Scientist: The surface this nanobody covers is a mix of helix and loop on an isochorismatase-like domain-containing protein, with exposed hydrophobic side chains beside charged ones.

The target sequence is MTSTTLREISTLPTTPAALSDATVILVDYQNTYTRGVMELDGWEAALDEAATLLARARSEGATVIHVMHDGGEGSPYDLQQDIGRIHERVAPAPGEEVVVKTAPNSFVGTRLGELVDAAGHQDVVVAGFMTHMCVTFTAEGAFLRGNSPTVVAAACATRPLPSVAGPVTAAEQHRAALATIGDLYAVVVGTAAELG

The starting nanobody is EVQLVESGGGLVQAGGSLRLSCAASGFKYRYPFKYWYRQAPGKEREWVAAIRLNVFTDYADSVKGRFTISRDNSKNTVYLQMNSLKPEDTAVYYCNVQRMLGVTEPEEYWGQGTQVTVSS

How do they meet?

Colleague: Every structure and binding effect here is a computed prediction, not an experimental result. Numbering runs sequentially along each chain, without an antibody scheme. The binder's CDR1 lies across target G120 and the stretch around L144 and G146. CDR2 reaches target F143, L184 and S10, while CDR3 meets target D117, L144 and R145. Each step mutates the binder and is compared with the baseline, the best design so far.

Scientist: What does Y29D+M100E do, in CDR1 and CDR3?

Colleague: It is predicted to bind much more weakly. Binder Y29 hydrogen-bonds to target D117 and rests against G146 and N147, while binder M100 lies on target L144, their backbones hydrogen-bonded. The variant has no reliable pose. An acid near target D117 may be repelled, but the two mutations can't be separated.

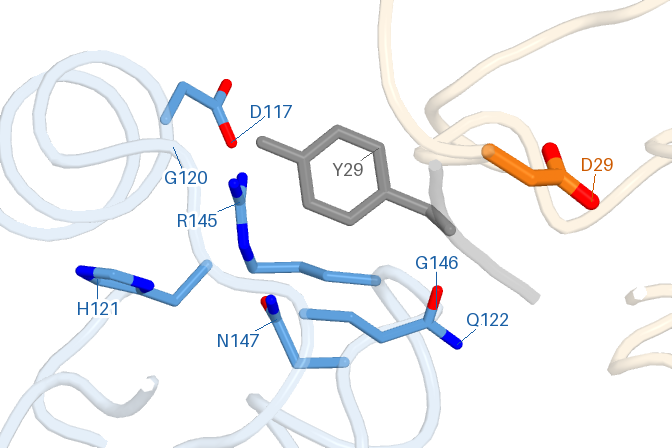
Y29D near target D117, G146 and N147, with the old side chain gray, the new one orange and target residues blue. Dashes in these pictures mark polar contacts in a single prediction; only those that persist from model to model count as bonds in the text.

Scientist: And L53F+L101K, in CDR2 and CDR3?

Colleague: That scores below the baseline. Binder L53 nestles against target F143 and L184, whereas binder L101 only grazes target D117 and R145. The placement becomes uncertain. Phenylalanine may be too bulky, or lysine may be unwelcome near the target's arginine.

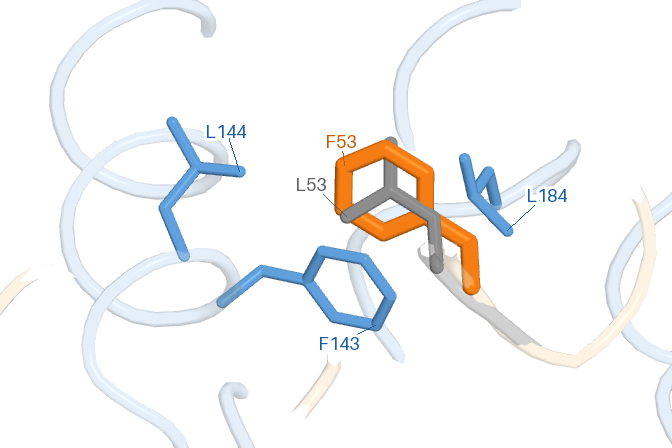
L53F with target F143, L144 and L184.

Scientist: How about two smaller residues, Y29G+L101A?

Colleague: They are expected to reduce affinity sharply, and no dependable pose emerges. Glycine has nothing to replace the tyrosine's ring or its hydrogen bond to target D117. Alanine also trims binder L101, though that has little contact to lose.

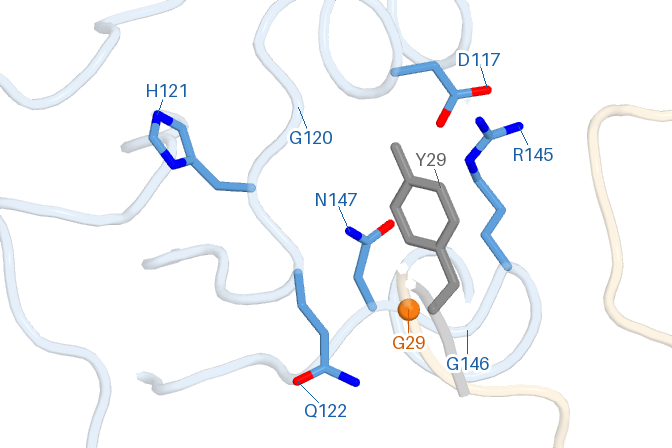
Y29G superimposed on the baseline pose, near target D117, G146 and N147.

Scientist: What happens with Y29S+M100G?

Colleague: The pair scores far below the baseline, with no settled placement. Serine keeps a hydroxyl but probably can't reach target D117 as tyrosine does. Glycine removes the side chain lying on target L144 and may loosen CDR3.

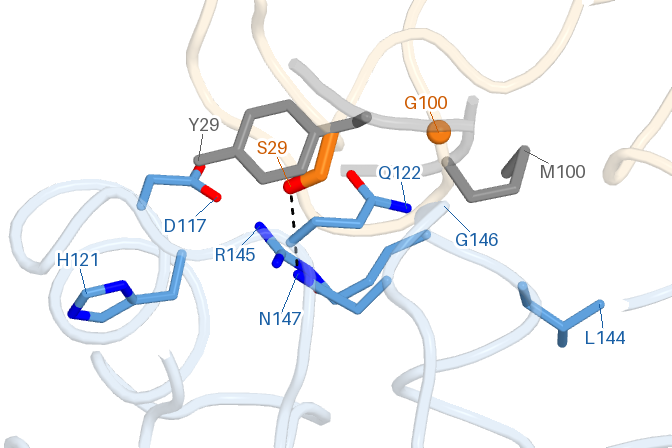
Y29S+M100G with target D117, L144, G146 and N147.

Scientist: And K28Y+R99D, again in CDR1 and CDR3?

Colleague: Much weaker binding is predicted. Binder K28 touches target G120 and hydrogen-bonds to its backbone. Binder R99 forms a salt bridge with target D117 and hydrogen-bonds to the backbone of R145, despite that residue's like charge. No trustworthy pose remains. Reversing the salt bridge's positive partner is a plausible cause, though K28Y may contribute.

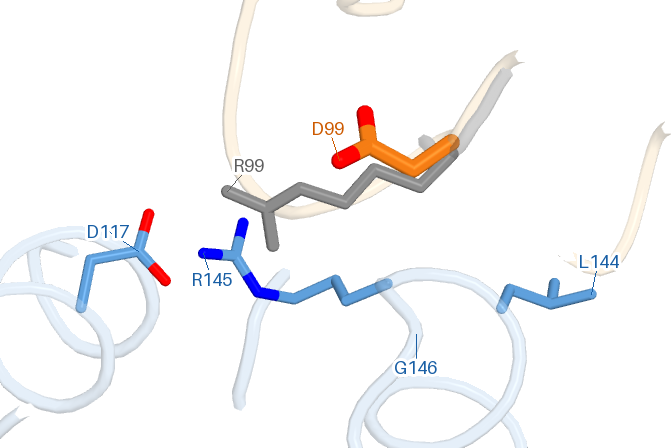
R99D overlaid on the baseline pose, near target D117 and R145.

Scientist: What about L53V+L101S?

Colleague: A large reduction in affinity is expected, and the binder can't be placed with confidence. Valine is hydrophobic but shorter than leucine, so it may fall short of target F143 and L184. The polar serine in CDR3 could matter too.

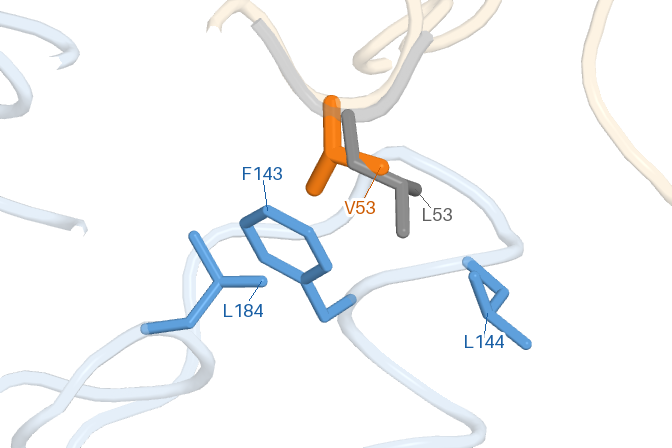
L53V laid onto the baseline pose, with target F143 and L184.

Scientist: How does R30N+V103D fare, in CDR1 and CDR3?

Colleague: It is predicted to bind more tightly and becomes the baseline. Binder N30 keeps the backbone hydrogen bond to target G146 but gives up the arginine's packing and its bond to S148. Binder V103 has no consistent contact, whereas D103 hydrogen-bonds to the backbone of target G109. Binder N54 gains target L12, while framework R71 and N73 lose hydrogen bonds around target I9 to T11. The new CDR3 contact may help, but the contacts don't clearly explain the net gain.

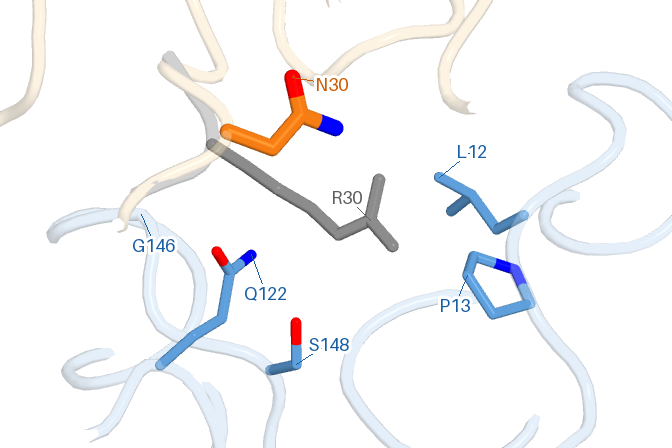
R30N with target P13, G146 and S148.

Scientist: From there, what does P32D+L101N do in CDR1 and CDR3?

Colleague: It scores far below the new baseline and yields no credible pose. Binder P32 sits against target L144 and G146. Aspartate would put a charge on that largely nonpolar spot and remove proline's backbone restraint. Binder L101 only brushes target R145, so the asparagine's role is unclear.

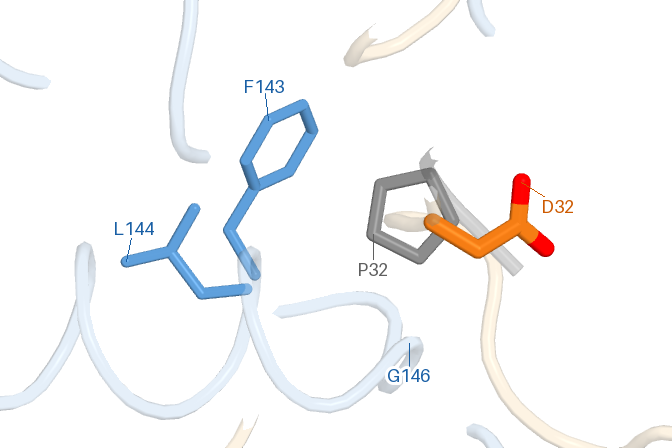
P32D superimposed on the baseline pose, near target L144 and G146.

Scientist: And Y29K+P32L, both in CDR1?

Colleague: That is expected to reduce affinity greatly, leaving the placement unresolved. Lysine could in principle pair with target D117, but it lacks the flat ring that covers G146 and N147. Leucine keeps binder position 32 hydrophobic but may change the loop's shape.

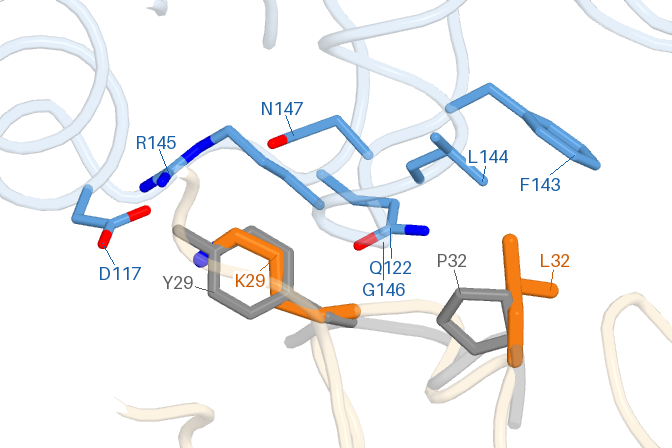
Y29K+P32L with target D117, L144, G146 and N147.

Scientist: What of N54H+V55P in CDR2?

Colleague: It is predicted to bind far more weakly. Binder N54 rests on target L12, and binder V55 on target S10. With no reliable pose, I can only suggest that proline distorts the loop or that histidine's ring fits poorly.

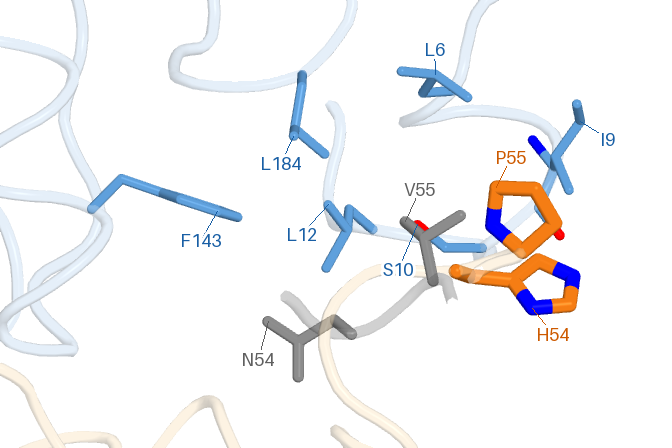
N54H+V55P overlaid on the baseline pose, near target S10 and L12.

Scientist: And R52L+G102D, in CDR2 and CDR3?

Colleague: This scores above the baseline and is carried forward. Binder position 52 has no lasting target contact as either residue. Binder D102 now leans on target V108, where glycine made no consistent contact. Binder K28 gains a hydrogen bond to the backbone of target D117, while binder D103 loses its bond to target G109. Added CDR3 packing may help, though R52L could act indirectly.

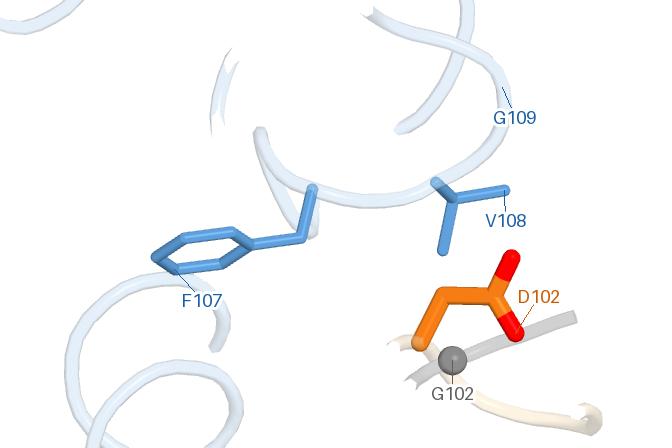
G102D with target F107, V108 and G109.

Scientist: What does F33W+L101I do, in CDR1 and CDR3?

Colleague: Affinity is expected to fall steeply. Binder F33 lies against target L144, and in this baseline the backbone of binder L101 hydrogen-bonds to target R145. The variant has no dependable pose. Tryptophan may crowd the site, or isoleucine's branching near the backbone may disturb that bond.

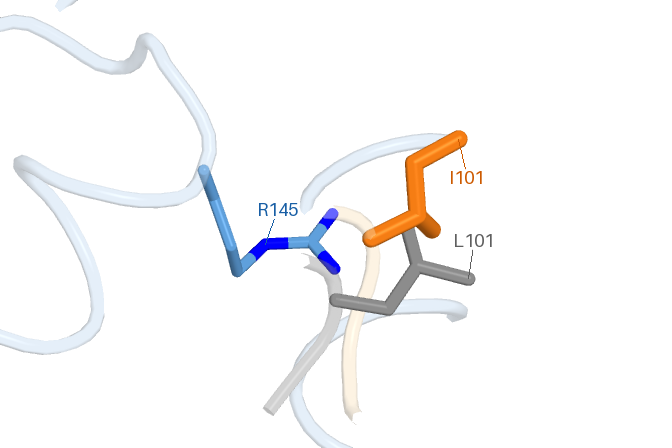
L101I beside target R145.

Scientist: How about P32L+M100E?

Colleague: It scores far below the baseline, although there is a pose to read. Binder L32 touches target F143 instead of L144, and binder F33 loses target L144 too. Binder E100 keeps the backbone bond to target L144 and lies against it. Binder N30 gains hydrogen bonds to target Q122 and G146, but binder K28 and Y29 lose some contact with target D117. Perhaps trading nonpolar cover on target L144 for a charged neighbor outweighs the new bonds.

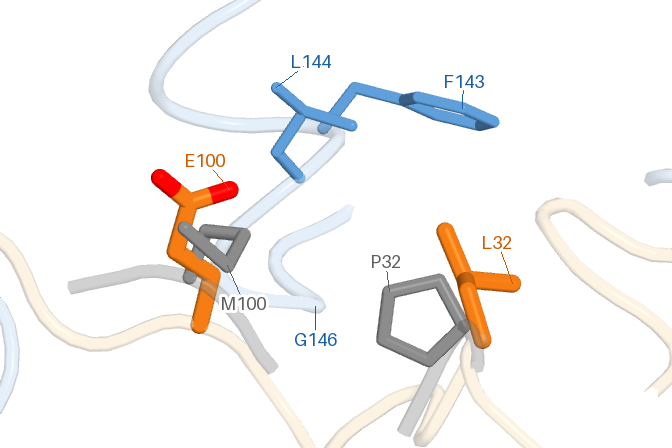
P32L+M100E with target F143, L144 and G146.

Scientist: And R99I+L101T, both in CDR3?

Colleague: The pair is predicted to bind much more weakly, with no convincing placement. Isoleucine can supply neither the salt bridge to target D117 nor a side-chain hydrogen bond to R145. That fits the R99D step, although threonine might also disturb the backbone at binder position 101.

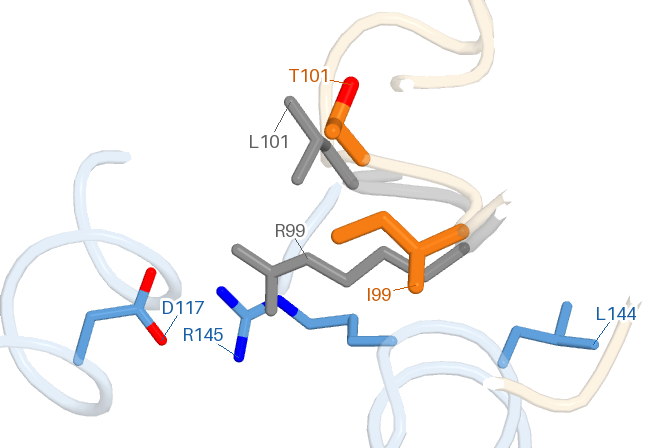
R99I+L101T with target D117, L144 and R145.

Scientist: What happens with L53R+L101I?

Colleague: It is expected to reduce affinity substantially, and the pose is uncertain. Arginine puts a long, charged side chain where leucine meets the ring of target F143. Still, every substitution of binder L53 so far comes with one at L101, so either position could be responsible.

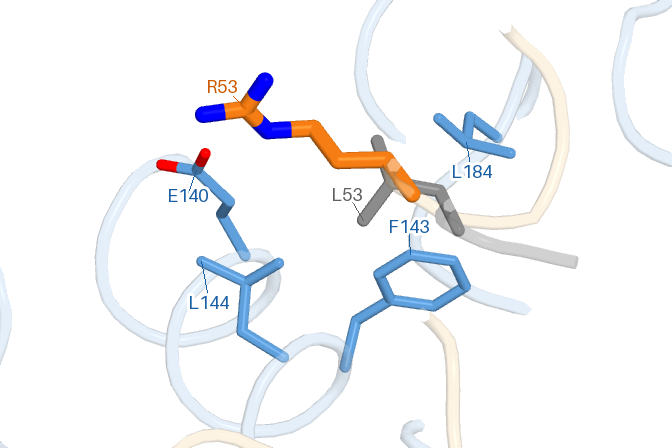
L53R with target E140, F143 and L184.

Scientist: And N30G+F33Y, within CDR1?

Colleague: That scores below the baseline. Binder G30 makes a backbone hydrogen bond to target G146, which N30 hardly reaches in this baseline, and binder Y33 stays on target L144. Binder P32 gains target G146, but binder Y29 loses its packing on target G146 and N147. A more flexible loop may seat that tyrosine less well, though the added hydroxyl could also matter.

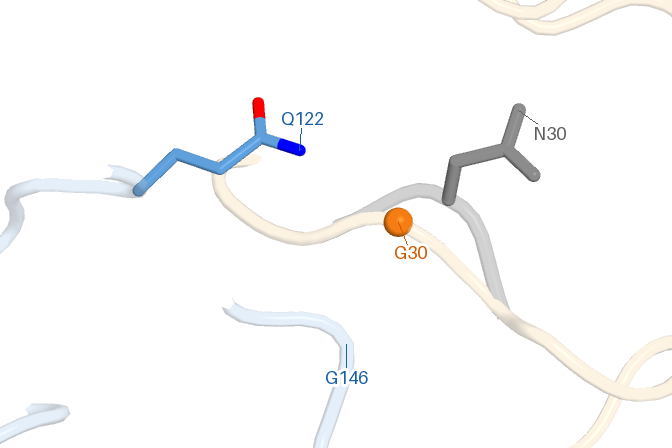
N30G with target Q122 and G146.

Scientist: What about N54Q+D103Y, in CDR2 and CDR3?

Colleague: Tighter binding is predicted, so this becomes the baseline. Binder N54 only skims target S10 and L12, whereas the longer Q54 settles against L12 and F143. Binder D103 hydrogen-bonds to target N105 and touches V108. Y103 keeps both, adds a hydrogen bond to target E140, and lies against N105, E140 and L144. Binder Y29 loses some packing on target D117. Both new side chains appear to fill more of the surface, so neither gets sole credit.

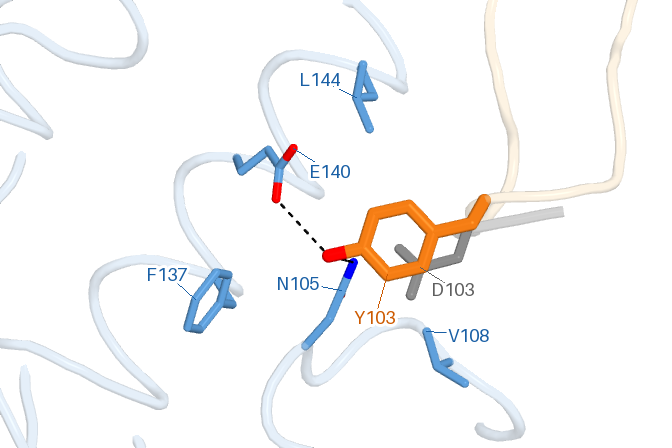
D103Y with target N105, V108, E140 and L144.

Scientist: And Y29R+Y103F, in CDR1 and CDR3?

Colleague: It is predicted to bind more weakly. Binder R29 forms a salt bridge with target D117 but lacks the tyrosine's packing on Q122, G146 and N147. Binder F103 packs broadly, reaching target F107, G141 and R145, yet without a hydroxyl it loses the bonds to N105 and E140. Binder P32 and M100 gain packing, while binder D102 leaves target V108. Tyrosine's combination of ring and hydroxyl may matter at either position.

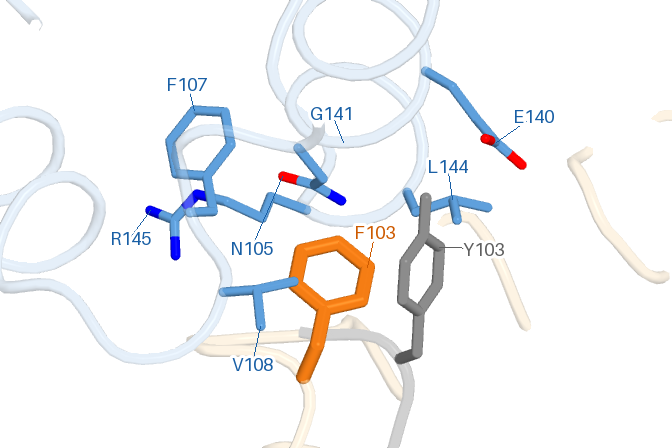
Y103F with target N105, F107, V108, E140 and L144.

Scientist: Which design comes out best overall?

Colleague: The one carrying R30N+R52L+N54Q+G102D+V103Y. It scores far above the start, with moderate confidence in its predicted interface.

Its sequence is EVQLVESGGGLVQAGGSLRLSCAASGFKYNYPFKYWYRQAPGKEREWVAAILLQVFTDYADSVKGRFTISRDNSKNTVYLQMNSLKPEDTAVYYCNVQRMLDYTEPEEYWGQGTQVTVSS

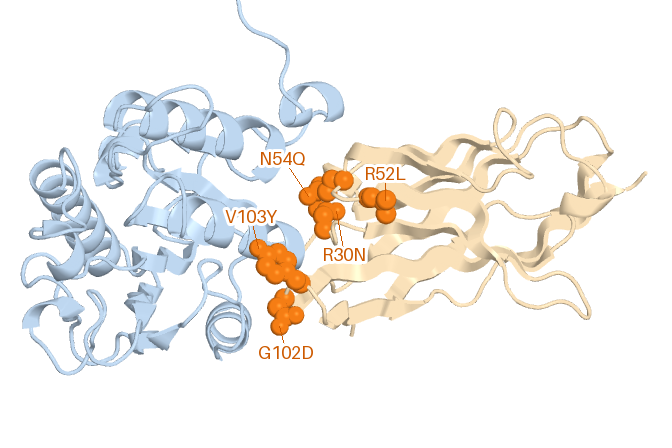
The whole final complex, with the target pale blue, the binder pale orange and side chains that differ from the start as orange spheres.

Scientist: So what does this target want from a binder?

Colleague: The predictions favor nonpolar cover over target F143 and L144, ringed by polar contacts. Binder L53 supplies a medium-sized hydrophobic side chain for target F143, while the binder's proline at 32 and phenylalanine at 33 cover target L144. Target D117 is best served by a tyrosine at binder position 29 and an arginine at 99. Binder M100 and L101 present their backbones to target L144 and R145.

Toward the edges, the predictions favor a longer polar side chain at binder position 54, reaching target L12 and F143, and aspartate at 102 against target V108. At binder position 103 they favor tyrosine, whose ring packs while its hydroxyl can hydrogen-bond near target N105 and E140.

They argue against acids facing target D117, charges on the hydrophobic patch, removing either of those tyrosines, and replacing binder P32 or L101. Because the mutations all come in pairs, these preferences for individual positions remain inferences.